# Fitting a nanobody to a DNA specificity protein

A tyrosine flanked by alanine and proline marks this site, its ring offering a broad face for packing and its hydroxyl a partner for hydrogen bonds. It lies in a loop of the target, a bacterial type I restriction modification DNA specificity domain-containing protein.

Target sequence: MVYNESKYNKNWKTMKLSDLGEFARGKSTHRPRNDKNLFEGGGYPLVQTGEIKEANLYITHHTQEYGEFGLQQSKLWDAETLCITIAANIAETALLAYPMCFPDSVVGFKAYKEVSSEKFMYYVFDFIRNSIQNAASGSTQDNINIDYLTSLDFKVPDKIAQDKMVELLSAIDEKILMNSKINDNLPYQSLMVA

Starting nanobody: QVQLVESGGGLVQAGGSLRLSCAASGRLPPTSIIGWFRQAPGKEREFVAVVYWYGKLTDYAHSVKGRFTISRDNAKNTVYLQMNSLKPEDTAVYYCAVGRTRYRTYYYDYWGQGTQVTVSS

The structures and binding effects described here may be plausible, but all are computed and none is measured. Numbering runs sequentially along each chain, without an antibody scheme. Every replacement is in the nanobody, and each round is built on and compared with the best design so far.

## The CDR3 loop

Q: The binder's Thr101 packs against that tyrosine, the target's Tyr98, and hydrogen-bonds to it. What does p.Thr101Val do?

A: Predicted affinity increases, and the replacement is kept. The pose shifts, and valine retains the packing without the hydrogen bond. Valine has threonine's shape with a methyl in place of the hydroxyl, so nonpolar contact with the ring probably matters more here.

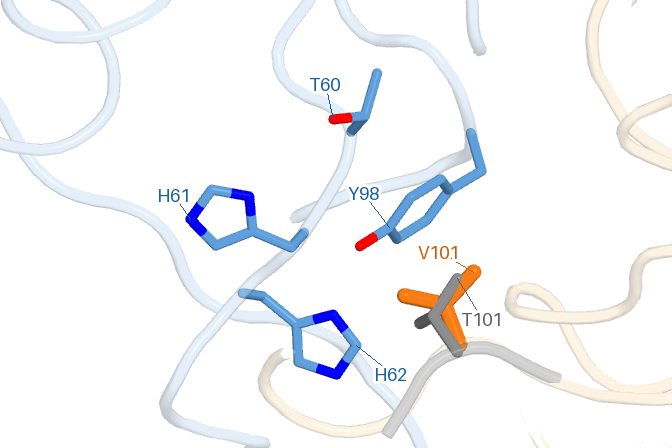
p.Thr101Val near the target's His61 and Tyr98, with the old binder laid onto the new pose; old side chains are gray, new ones orange and target residues blue. The close-ups each come from a single predicted structure, whose polar contacts are dashed; some don't hold up in repeat predictions, and the text doesn't count them.

Q: The binder's Tyr107 now rests against the target's Leu191. How does p.Tyr107Leu fare?

A: Predicted affinity hardly changes, so Tyr107 stays. In a shifted pose, leucine only grazes the target's Ser190, suggesting that the contact with Leu191 contributes little.

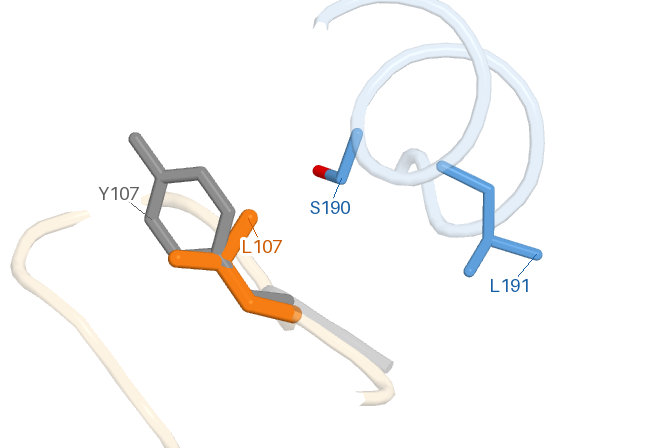
p.Tyr107Leu with the target's Ser190 and Leu191.

## CDR2 and CDR3 together

Q: Gly55 in CDR2 brushes the target's Ala79, Glu80 and Ala97, while Thr105 in CDR3 has no lasting contact. What follows from p.Gly55Met with p.Thr105Ile?

A: The variant is far less likely to bind, by the model, and is dropped. No reliable pose emerges. Methionine may crowd a spot that accommodates glycine, though either replacement could be responsible.

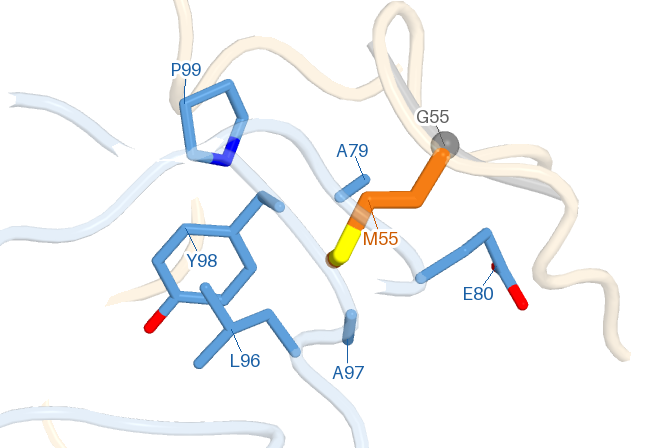
p.Gly55Met laid onto the earlier pose, near the target's Ala79, Glu80 and Ala97.

Q: The binder's Tyr54 lies against the target's Pro99, and its Tyr106 lightly touches Thr60 and Lys181. What happens with p.Tyr54Arg and p.Tyr106Arg?

A: Predicted affinity decreases sharply, and both tyrosines stay. The model cannot place this variant with confidence. Losing a ring against proline could be costly, as could bringing positive charge near Lys181.

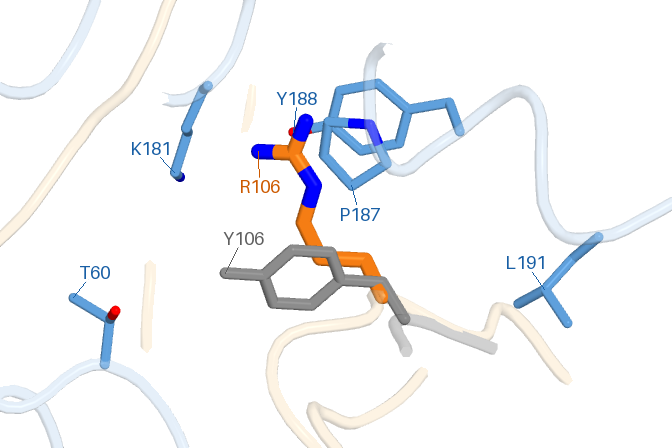
p.Tyr106Arg laid onto the earlier pose, near the target's Thr60 and Lys181.

Q: The binder's Gly55 skims the target's Ala79, Glu80 and Ala97, and its Arg104 packs against His61. How do p.Gly55Asn and p.Arg104Glu compare?

A: This is a much poorer predicted binder and is set aside. Asn55 packs against the same neighbors and hydrogen-bonds to Glu80 and the Ala97 backbone, while Glu104 still meets His61. However, the pose moves and the binder's Lys56 loses its hold on Glu80. That loss or the charge reversal at 104 may outweigh the new bonds.

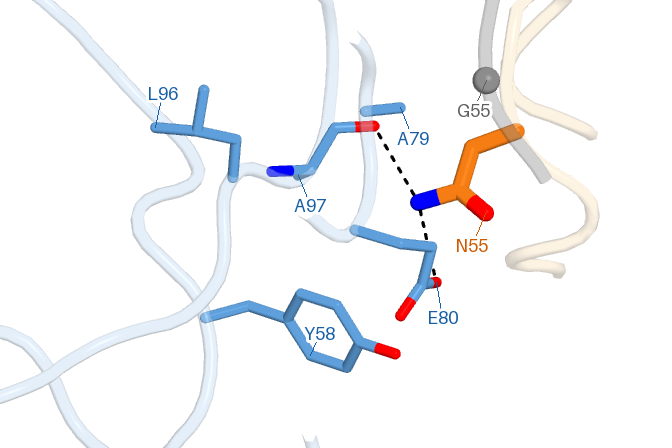
p.Gly55Asn with the target's Ala79, Glu80 and Ala97.

## Around the target's Tyr98 and Pro99

Q: In CDR1, Pro30 packs against the target's Tyr44 and Pro99, and Thr31 against Pro45 and Tyr98. What is the effect of p.Pro30Gly with p.Thr31Ala?

A: The pair is predicted to diminish binding and is not kept. In the altered pose, Gly30 only brushes Tyr98 and Pro99, and Ala31 keeps Tyr98 but loses Pro45. Reduced packing is a likely cause, and the binder's Lys65 also approaches the like-charged target Lys175.

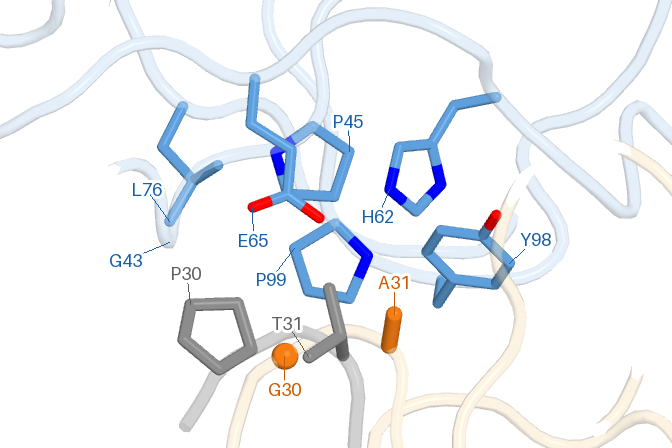
p.Pro30Gly and p.Thr31Ala with the target's Pro45, Tyr98 and Pro99.

Q: The binder's Tyr52 covers the target's Ala97 and Tyr98, and its Tyr54 meets Pro99. What comes of p.Tyr52Met with p.Tyr54Ile?

A: The result is expected to be a far weaker binder and is discarded. It yields no dependable pose. Both new residues are hydrophobic, so at least one position may need a flat ring specifically.

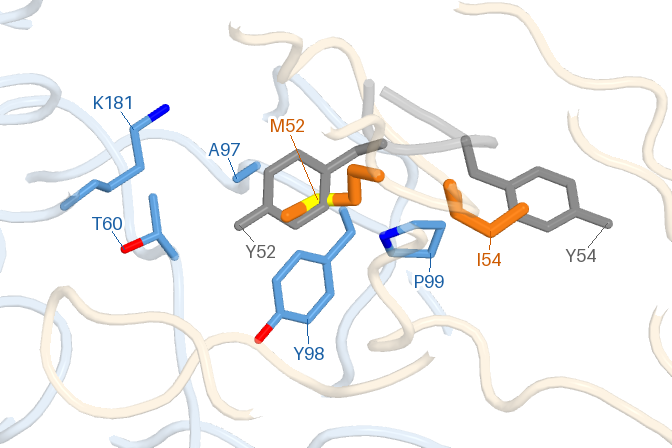
p.Tyr52Met and p.Tyr54Ile with the target's Ala97, Tyr98 and Pro99.

## Near the target's 179–182 strand

Q: Asp59 in CDR2 packs against the target's Met178, and Tyr108 in CDR3 grazes Tyr188. How do p.Asp59Glu and p.Tyr108Phe fare?

A: Predicted binding stays about level, and neither is retained. Glu59 keeps Met178 and forms a salt bridge with Lys181, while Phe108 just reaches Asn185. Competition from water may leave the salt bridge with little net value.

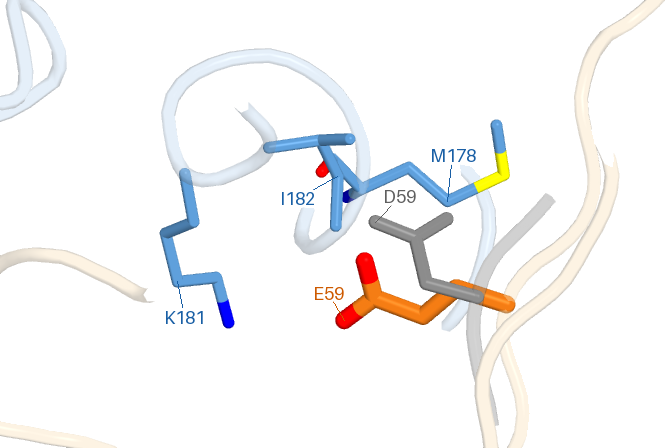
p.Asp59Glu with the target's Met178, Lys181 and Ile182.

Q: The binder's Thr105 has no consistent partner on the target. What does p.Thr105His do?

A: The variant is about as likely to bind, by the model, so threonine stays. The pose moves, but histidine finds no stable partner either. This tolerance makes Met55 the likelier culprit in the earlier round that paired it with Ile105.

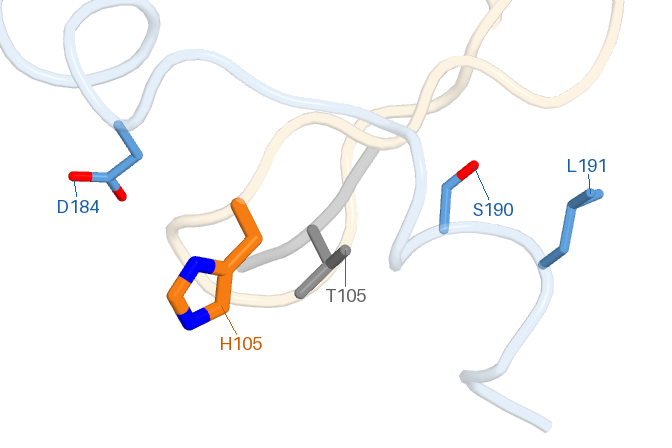
p.Thr105His with the target's Asp184, Ser190 and Leu191.

## The target's His62 loop and nearby surfaces

Q: The binder's Arg102 grazes the target's His62, while Tyr103 packs against Thr63 and shares a backbone hydrogen bond with His62. What follows from p.Arg102Tyr with p.Tyr103Gly?

A: Together they are predicted to boost binding, and both carry forward. The pose adjusts, and Tyr102 packs against His62, Thr63 and Glu65 and hydrogen-bonds to the Thr63 backbone. Gly103 preserves the backbone bond to His62. The ring may be better placed at 102, with glycine giving it room, but neither replacement is tested alone.

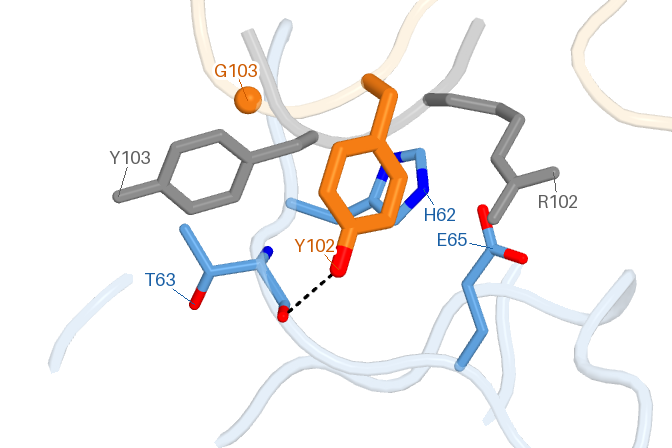
p.Arg102Tyr and p.Tyr103Gly with the target's His62, Thr63 and Glu65.

Q: The binder's Gly55 still skims the target's Ala79, Glu80 and Ala97, and Thr105 now packs against Lys181. What happens with p.Gly55Tyr and p.Thr105Ser?

A: Predicted affinity decreases steeply, and the pair is dropped. No trustworthy pose is found. Every variant replacing Gly55 fares badly, hinting that its small size or backbone freedom matters, although each carries another replacement too.

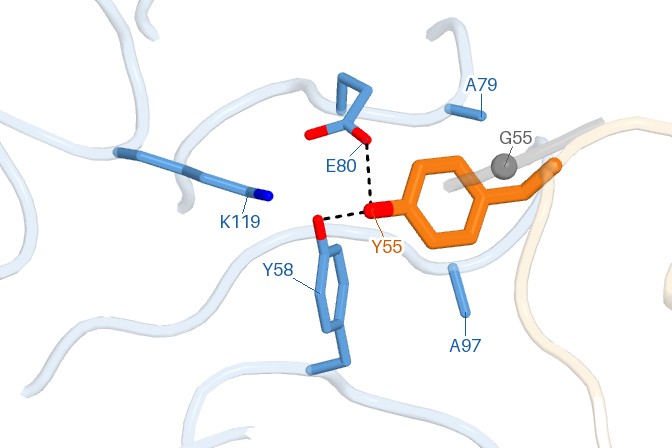
p.Gly55Tyr with the target's Tyr58, Ala79, Glu80 and Ala97.

Q: The binder's Pro30 sits against the target's Tyr44 and Pro99, and Tyr52 against Ala97 and Tyr98. How do p.Pro30Met and p.Tyr52Phe compare?

A: This is an equally good predicted binder, roughly, so the best design so far stands. Both positions keep their partners, with Met30 adding Leu76 and Phe52 adding Thr60. As the pose shifts, though, the binder's Thr31 leaves Pro45, and Tyr102 loses His62 and its bond to Thr63. Gains and losses may cancel, and the hydroxyl at 52 appears dispensable.

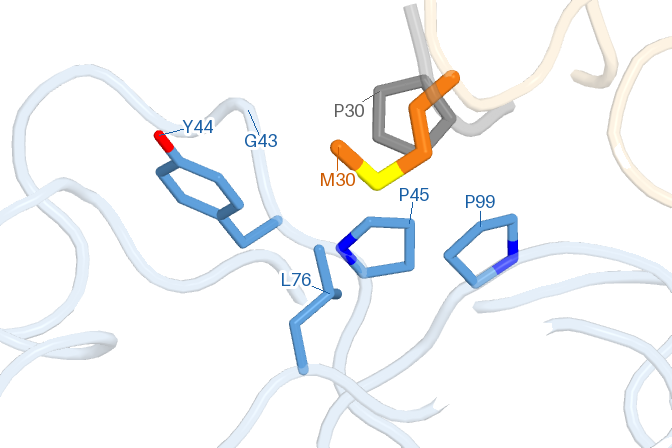
p.Pro30Met with the target's Tyr44, Leu76 and Pro99.

## The base of CDR3

Q: The binder's Tyr108 lightly touches the target's Asn183 and Tyr188, and Asp109 brushes Asn183 and Asn185. What comes of p.Tyr108Trp with p.Asp109Leu?

A: The variant is expected to be a stronger binder and becomes the best design so far. In a shifted pose, Trp108 hydrogen-bonds to Ser180 and pairs its backbone with those of Lys181 and Asn183. Leu109 only grazes Asn183, and the binder's Tyr102 loses its packing on His62. Better alignment with the target's strand may explain the gain, though the credit cannot be divided between the replacements.

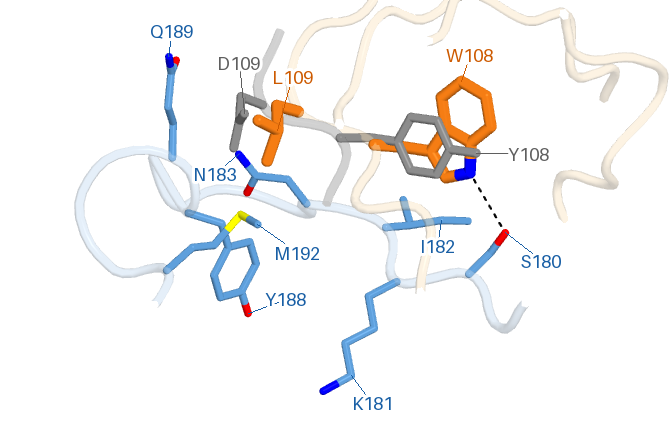
p.Tyr108Trp and p.Asp109Leu with the target's Ser180, Lys181 and Asn183.

Q: The binder's Val101 packs against the target's Tyr98, and Leu109 just reaches Asn183. What is the effect of p.Val101Leu with p.Leu109Phe?

A: This is a poorer predicted binder, so neither is kept. Leu101 still meets Tyr98, and Phe109 packs against Leu186, Pro187, Tyr188 and Leu191. Meanwhile, the binder's Arg104 and Tyr106 lose their backbone bonds to Asn179, and Tyr107 leaves Lys181. The added bulk may pull CDR3 out of line with the strand.

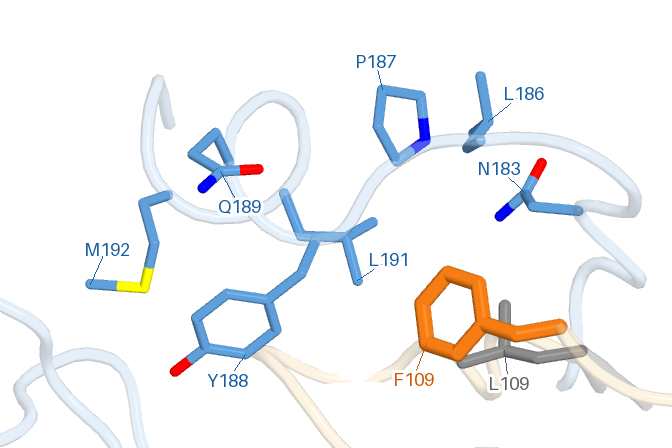
p.Leu109Phe with the target's Leu186, Pro187, Tyr188 and Leu191.

## CDR1 and the target's Tyr44

Q: The binder's Pro30 packs against the target's Tyr44 and Pro99. What does p.Pro30Thr do alone?

A: Predicted affinity decreases, and proline stays. Threonine keeps Pro99 but loses Tyr44. The variants with glycine or threonine here both lose that contact, whereas the one with methionine keeps it and holds level, so nonpolar contact with Tyr44 probably matters.

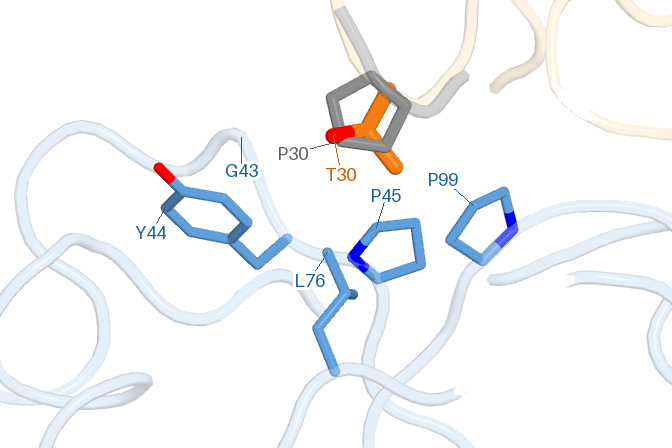
p.Pro30Thr with the target's Tyr44 and Pro99.

## What this target wants

The best design overall carries p.Thr101Val, p.Arg102Tyr, p.Tyr103Gly, p.Tyr108Trp and p.Asp109Leu. It is a far better predicted binder than the starting nanobody, with a confidently modelled interface.

Final nanobody: QVQLVESGGGLVQAGGSLRLSCAASGRLPPTSIIGWFRQAPGKEREFVAVVYWYGKLTDYAHSVKGRFTISRDNAKNTVYLQMNSLKPEDTAVYYCAVGRVYGRTYYWLYWGQGTQVTVSS

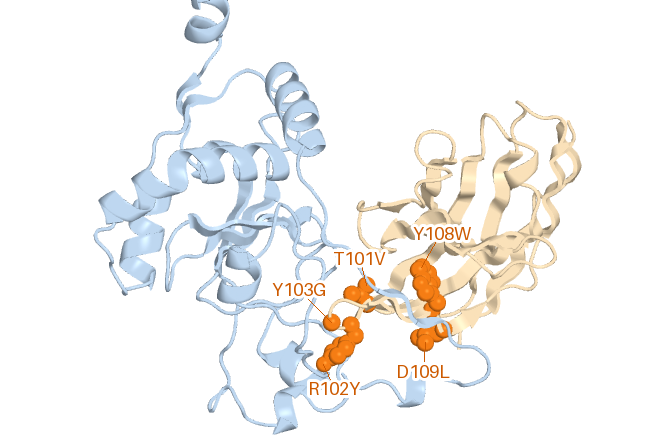
The whole final complex, with the target pale blue, the binder pale orange and side chains that differ from the start as orange spheres.

The predictions favor nonpolar and aromatic packing around the target's Tyr44, Ala97, Tyr98 and Pro99. On the binder, that means proline or perhaps methionine at 30, rings at 52 and 54, and a compact valine at 101. They also favor the Tyr102–Gly103 pair against the target's His62 and Thr63.

Along the target's Asn179 to Asn183, the model prefers backbone hydrogen bonds from binder positions 104, 106 and 108, as seen with Trp108 and Leu109 together. Binder contacts from Lys56 to Glu80, Arg104 to His61 and Arg100 to Glu65 support the modelled interface, though none is tested alone.

The predictions argue against replacing Gly55, giving up the CDR2 rings, losing contact with Tyr44, or adding bulk that disturbs the strand pairing. Extra contacts often bring no predicted gain when existing ones are lost in exchange.